Designing a nanobody against a VOC domain-containing protein

The target was a VOC domain-containing protein, possibly just one domain of a longer chain.

Target sequence: MATQIFMNLPVRDLDRSVQFFTALGFTFNQDYTDENATCMVINDDAFVMLLVEKFFKTFTAKEIVDATSATEAIMAFSVDSREAVDQMVGKALAAGGTESQPVQDYGFMYSHSFQDPDGHLWEVMWMDPAGPPADGTAPAS

Starting nanobody sequence: EVQLVESGGGLVQTGDSLRLSCAASGSLEDAYAMAWFRQAPGKQRELVARVYKDGTKNYADFAKVRFTISRDTAKQTVYLQMSSLRPEDTAVYYCAVLLDGTLYWGQGTQVTVSS

Modelled complex:
Amino acid sequence: MATQIFMNLPVRDLDRSVQFFTALGFTFNQDYTDENATCMVINDDAFVMLLVEKFFKTFTAKEIVDATSATEAIMAFSVDSREAVDQMVGKALAAGGTESQPVQDYGFMYSHSFQDPDGHLWEVMWMDPAGPPADGTAPAS
Amino acid sequence: EVQLVESGGGLVQTGDSLRLSCAASGSLEDAYAMAWFRQAPGKQRELVARVYKDGTKNYADFAKVRFTISRDTAKQTVYLQMSSLRPEDTAVYYCAVLLDGTLYWGQGTQVTVSS
Repeated sequence: MATQIFMNLPVRDLDRSVQFFTALGFTFNQDYTDENATCMVINDDAFVMLLVEKFFKTFTAKEIVDATSATEAIMAFSVDSREAVDQMVGKALAAGGTESQPVQDYGFMYSHSFQDPDGHLWEVMWMDPAGPPADGTAPAS
Repeated sequence: EVQLVESGGGLVQTGDSLRLSCAASGSLEDAYAMAWFRQAPGKQRELVARVYKDGTKNYADFAKVRFTISRDTAKQTVYLQMSSLRPEDTAVYYCAVLLDGTLYWGQGTQVTVSS
């Protein structure tokens, strides 16, 4: 059995976020879905819980970061090719996301980022199955 | 499967207006969003404007005042009205449609704005 990760992200409008990520091709586990929360499936061992802010606040006494003006974290996930990186970010921008960092191409890694409708920062990357060069040299760094 | 064909590009002078058209081979009724992107030489492709199924529109900062996106659902067509064109608007303009989790692209139309 594998360790699983459930990242919890606050959202201002749950329906808007579900529509956005559905447009990107993500699916949701309806067994964990109600008016306050849903479970976005990344894969069999990785999930993102989207929680309305009022419900999110029941788990913390701290303020929720305004991700439109401050960086809270970067959520990074891999896809199968450079083309898949470009396709995912293109979908995000068409669906209501905003531009963030430009494309980064290190040869063994190709990444591009977007912000979702709540401003949460996502990085989409391809990594060469062979991994980084043995000497640690990257073409773009 | 949707095919997109842009038209209306060309060479114009600073201050001119252009209307770009994007004709779809199929229905756009169920599209989540339709958008225009542009790519200038040596630069990354960037969003210009998008329009959602419900008619809500968003614009990049450089486009907010000068450009208008619209759609004609009866004609399966998306438009970009560009006014007060500047040399920095020189780029290939691409139509994009997001439908059923797939982003479809047109081949692009060149817009060149001379000073």

The site lay mainly on two helical stretches of the target, Q19 to L24 and Q87 to A95, and on nearby loop residues including G96, G97, P102 and V103. Rich in alanine and glycine, it offered small nonpolar surfaces and accessible backbone. Both chains are numbered sequentially, with no antibody numbering scheme. All structures and changes in binding described here came from calculation, and none from experiment.

In the starting nanobody, Y32 of CDR1, R50 and Y52 of CDR2, and L98, G101 and L103 of CDR3 met the target, along with framework residues F37 and Q44. Each round made one replacement in the parent, meaning the best design so far, and was judged against it.

Round 1 tried L98F in CDR3, and the variant was predicted to bind far more weakly. The leucine had rested against the target's K91, A94 and A95, whereas with phenylalanine the nanobody could not be placed reliably. Both side chains are hydrophobic, so the rigid, larger ring may have been the wrong shape for this stretch of helix.

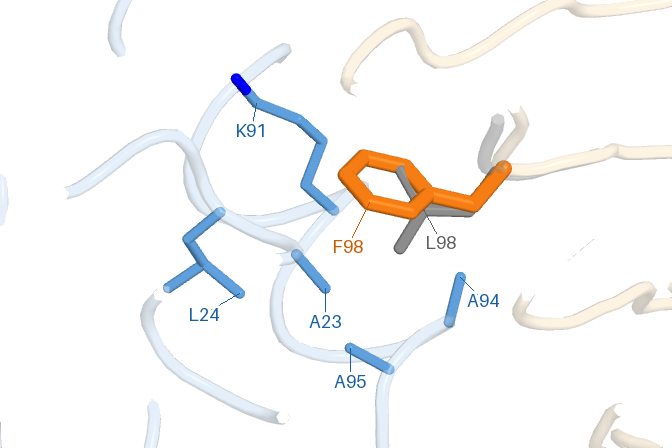
L98F laid onto the parent's pose near target K91, A94 and A95, with the old side chain in gray, the new one in orange and target residues in blue. Throughout, dashed lines are the polar contacts of just the one model drawn; the text goes by what most predictions agree on, which may be fewer bonds.

In round 2, L103N, also in CDR3, was strongly disfavored by the calculation. The binder's leucine had covered target G90 and K91, and no dependable complex emerged with asparagine. Glycine leaves a helix surface open, and lysine has a long hydrocarbon stem, so a short polar amide was probably a poor partner for them.

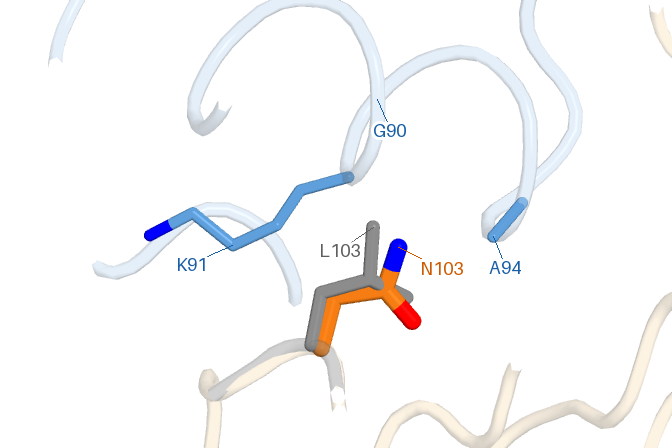
L103N superimposed on the parent's pose beside target G90, K91 and A94.

Round 3 made Y52F in CDR2, which was predicted to bind more tightly. The ring lay against target A95 and G96 both before and after, so the contacts alone did not explain the gain. The tyrosine hydroxyl had made no hydrogen bond to the target, and removing it may have lowered the cost of shedding water at this nonpolar spot. The Y52F design became the parent.

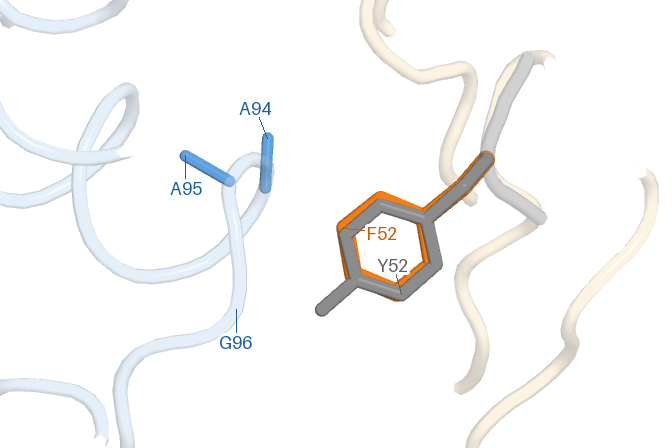
Y52F beside target A94, A95 and G96.

With L103Y in round 4, predicted binding was much weaker. In place of the leucine's contact with target G90 and K91, there was no trustworthy binding arrangement to inspect. Tyrosine offers plenty of nonpolar surface, but its long, flat side chain may not have fitted where leucine did.

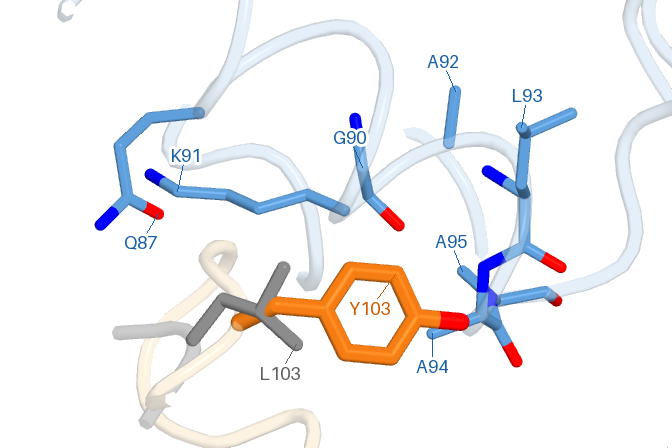
L103Y overlaid on the parent's pose, with target Q87 and G90 through A95.

Round 5 tested R50Y in CDR2, and the calculation strongly disfavored it. The arginine had hydrogen-bonded to the backbone of target L93, G96 and G97 while lying against A94 and G96. The variant's position on the target was uncertain. Arginine can donate hydrogen bonds to several carbonyl oxygens at once, a suitable arrangement where a helix ends, and a tyrosine hydroxyl presumably could not reproduce it.

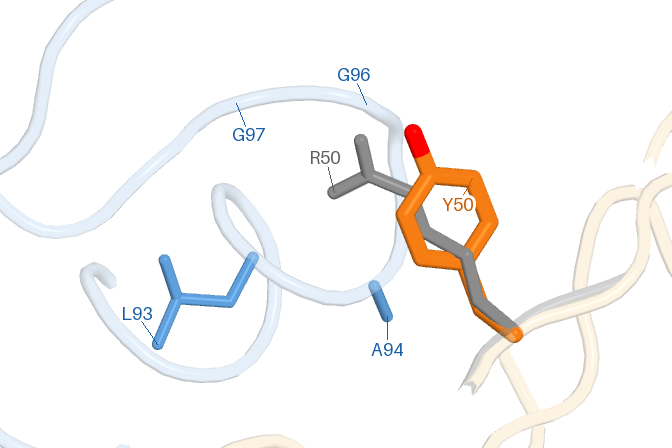
R50Y set on the parent's pose near target L93, A94, G96 and G97.

Round 6 returned to L98F, now alongside F52, and again the variant was predicted to bind far more weakly. In this parent the leucine touched target K91 and A95, and the phenylalanine version once more had no reliable placement. The change in CDR2 had evidently not made the ring acceptable in CDR3.

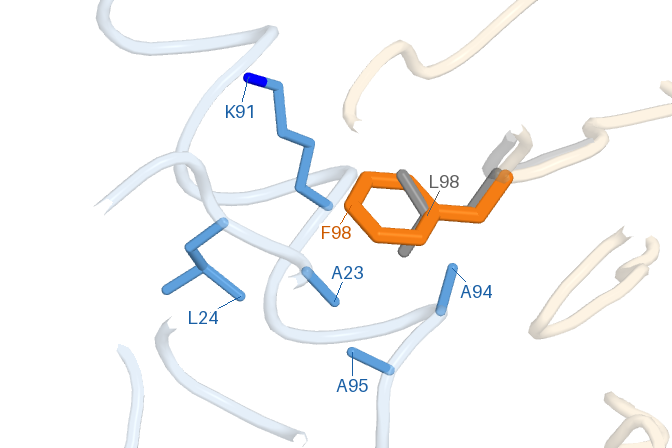
L98F laid onto the Y52F parent's pose among target A23, L24, K91, A94 and A95.

L98A, in round 7, was heavily disfavored as well. The calculation did not settle on a credible complex once the leucine against target K91 and A95 was shortened. Alanine could hardly have crowded the site and more likely left a gap. Together with the phenylalanine results, this suggested that the position needed a side chain of about leucine's size and shape.

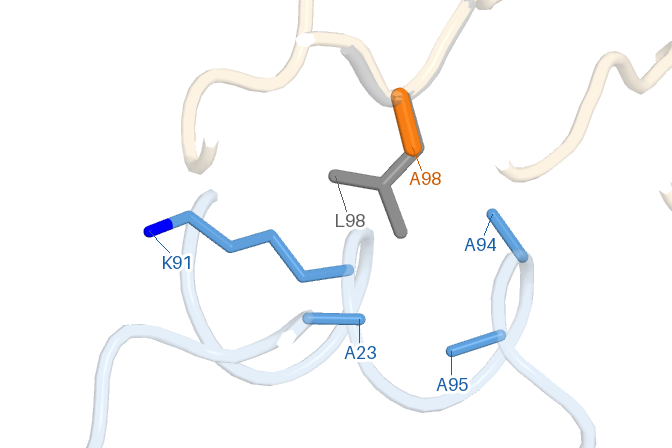
L98A superimposed on the parent's pose near target A23, K91, A94 and A95.

Round 8 moved to CDR1 with Y32Q, for which binding was predicted to be much weaker. Tyrosine had spanned target Q19, A23 and A95, touching both helices, while glutamine reached only A23. The neighboring binder residue A33 gained a contact with target A94, but this did not compensate. A polar amide may have been ill suited to a surface formed largely by alanine methyl groups.

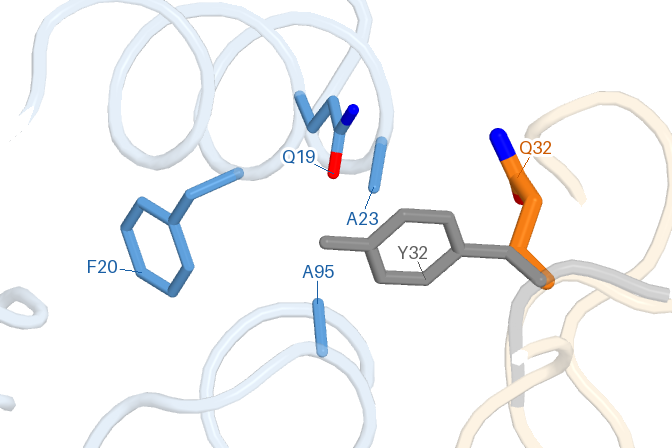
Y32Q with target Q19, F20, A23 and A95.

In round 9, the CDR3 replacement G101W was strongly disfavored by the calculation. Glycine had made a backbone hydrogen bond to target K91. Tryptophan kept that bond, added one to the backbone of target T22, and leaned against T22 and A23. These contacts did not explain the loss, though accommodating so large a ring may have strained the loop. A richer set of contacts did not guarantee a better prediction.

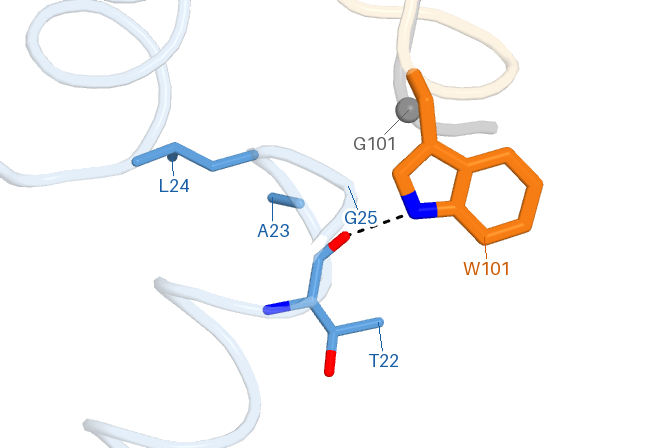
G101W next to target T22, A23, L24 and G25.

Round 10 introduced Y32M, and this variant was predicted to bind more weakly, though the loss was smaller than with glutamine. Methionine preserved the tyrosine's contacts with target A23 and A95 but gave up Q19. Its nonpolar character may have suited the alanines better than an amide did, while its flexibility may have made it costlier to hold in place than a ring.

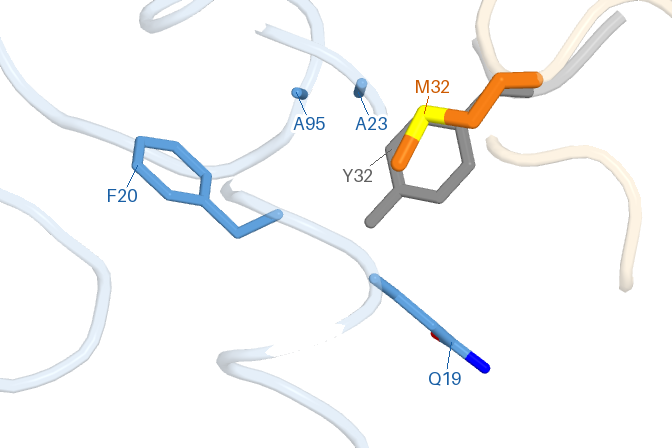
Y32M with target Q19, F20, A23 and A95.

Predicted binding fell sharply with L103V in round 11. The parent's leucine had lain across target G90 and K91, but the valine variant could not be positioned with any certainty. Valine is also hydrophobic, yet it is a carbon shorter and branches closer to the backbone, so reach and shape appeared to matter here too.

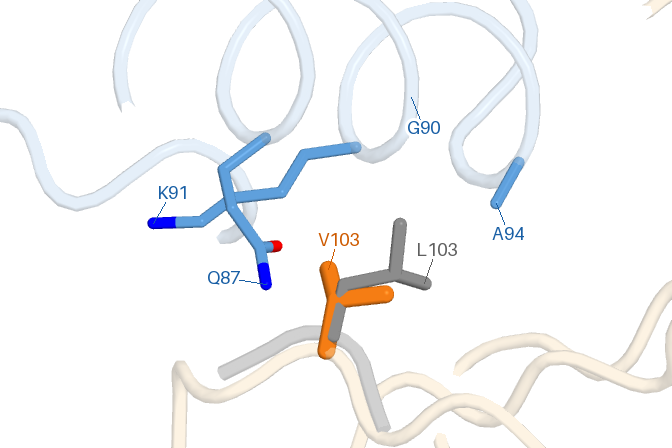
L103V overlaid on the parent's pose near target Q87, G90, K91 and A94.

Round 12 tried L98D, which the calculation disfavored by a wide margin. No convincing complex replaced the one in which leucine met target K91 and A95. An aspartate near a lysine might seem to promise a salt bridge, but the leucine's contact was nonpolar, and burying a carboxylate in its place would probably have been costly.

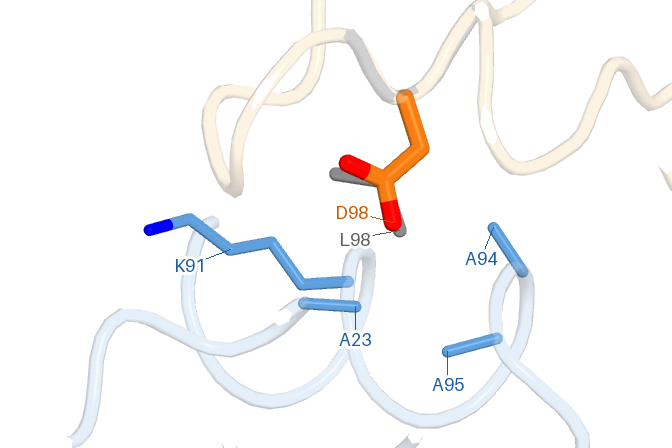
L98D set on the parent's pose beside target A23, K91, A94 and A95.

The R50A variant of round 13 was predicted to bind far more weakly. Alanine has no side-chain donor to continue the arginine's hydrogen bonds to the backbone of target L93, G96 and G97, and the modelled placement was unreliable. Since a small residue and an aromatic one had both fared badly, the likely requirement was arginine's combination of length and hydrogen bonding.

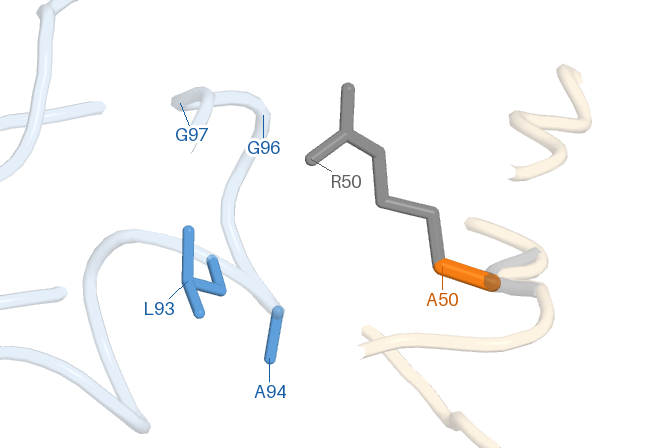
R50A laid onto the parent's pose near target L93, A94, G96 and G97.

In round 14 the calculation strongly disfavored L103T. As with the earlier replacements of the leucine over target G90 and K91, it left the nanobody without a well-defined position. Threonine combines valine's short, branched shape with a polar hydroxyl. The trend across asparagine, tyrosine, valine and threonine pointed to a need for a medium-sized aliphatic side chain with leucine's reach.

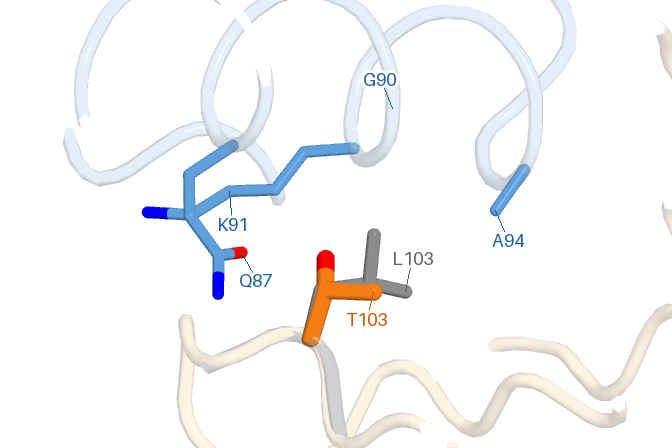
L103T superimposed on the parent's pose with target Q87, G90, K91 and A94.

Round 15 made G101A, and the variant was predicted to bind more tightly. The backbone hydrogen bond to target K91 persisted and no new contact appeared, so the cause was not visible in the contacts. Alanine restricts the backbone more than glycine does, and it may have steadied CDR3 without the bulk of tryptophan. This design, carrying F52 and A101, became the parent.

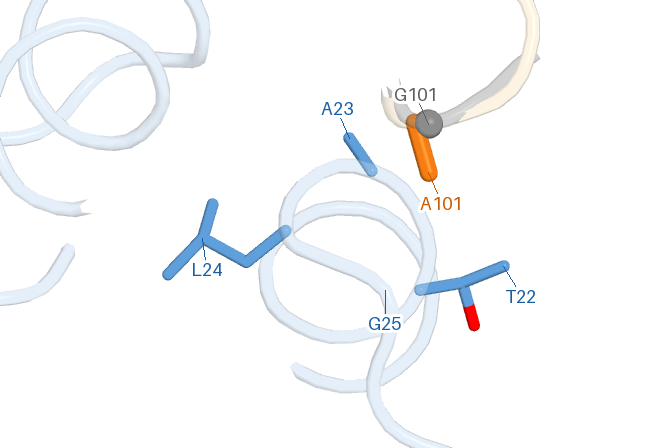
G101A next to target T22, A23, L24 and G25.

T102D, in CDR3, left predicted binding essentially unchanged in round 16. The threonine had only grazed target K91, and the aspartate did the same, with no salt bridge evident. Elsewhere, the binder's W105 gained a hydrogen bond to target Q87, without any net benefit. Position 102 was probably too peripheral for the new charge to matter, and the parent kept its threonine.

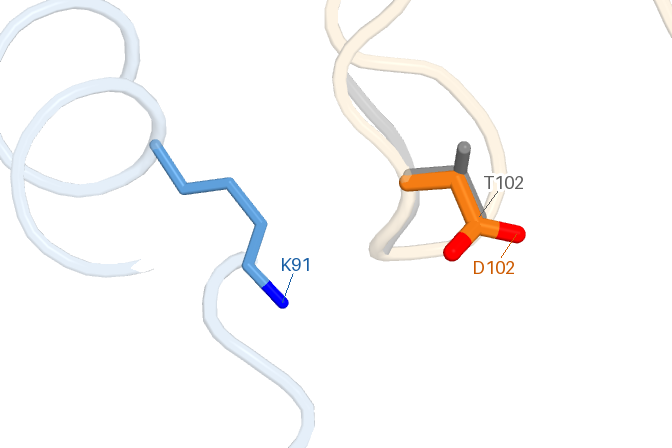
T102D beside target K91.

Round 17 tested Y32V, which was neither favored nor disfavored by the calculation. Valine touched only target A23, giving up the tyrosine's contacts with Q19 and A95. Glutamine had lost the same contacts and fared far worse, so contacts alone could not account for the results at this position. A compact nonpolar side chain may have been sufficient, although valine was tested in a parent carrying A101, unlike glutamine and methionine. Y32 was retained.

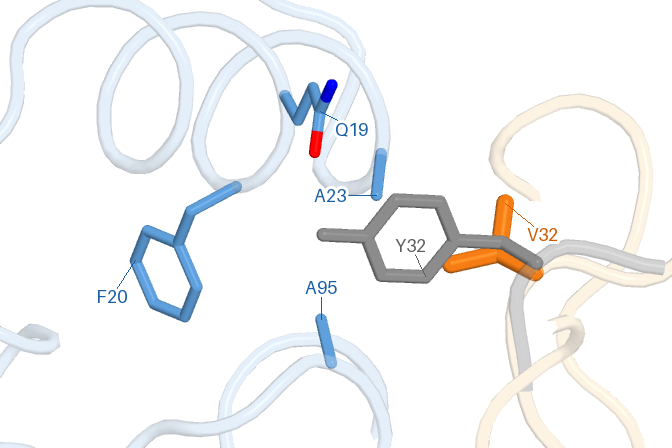
Y32V with target Q19, F20, A23 and A95.

The best design overall carried Y52F and G101A. It was predicted to bind far more tightly than the starting nanobody, and its interface was modelled with confidence.

Final nanobody sequence: EVQLVESGGGLVQTGDSLRLSCAASGSLEDAYAMAWFRQAPGKQRELVARVFKDGTKNYADFAKVRFTISRDTAKQTVYLQMSSLRPEDTAVYYCAVLLDATLYWGQGTQVTVSS

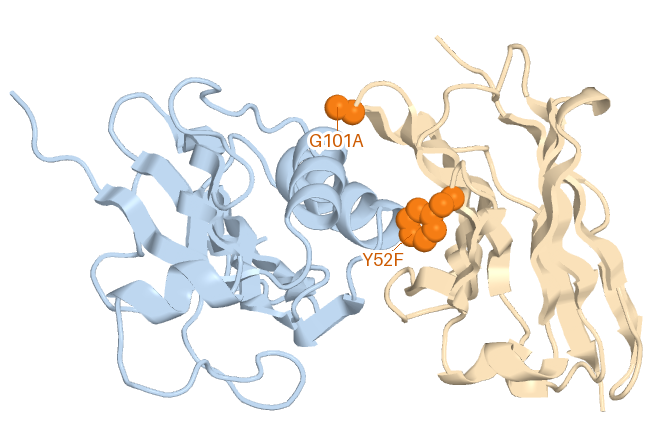
The whole final complex, with the target in pale blue, the binder in pale orange and the side chains changed by Y52F and G101A as orange spheres.

Taken together, the predictions favored a binder that fitted nonpolar side chains closely to the target's helices and hydrogen-bonded to its exposed backbone. The interface appeared to rest on binder R50, bonding to the backbone of target L93, G96 and G97, on binder L98 against target K91, A94 and A95, and on binder L103 over target G90 and K91. Every replacement tried at these positions was strongly disfavored. The calculation thus favored keeping the arginine and both leucines, and avoiding shorter, aromatic or more polar substitutes for the leucines.

Around this core, the predictions favored phenylalanine over tyrosine at binder position 52, facing target A95 and G96. At position 101, whose backbone bonded to target K91, they preferred alanine to glycine and weighed heavily against bulky tryptophan. Position 32 accepted tyrosine or valine near target A23, with methionine less favorable and glutamine best avoided, while position 102 accepted threonine or aspartate. Binder F37 against target L93 and binder Q44 against target P102 and V103 completed the modelled interface, but neither was varied, so their preferences remained unknown.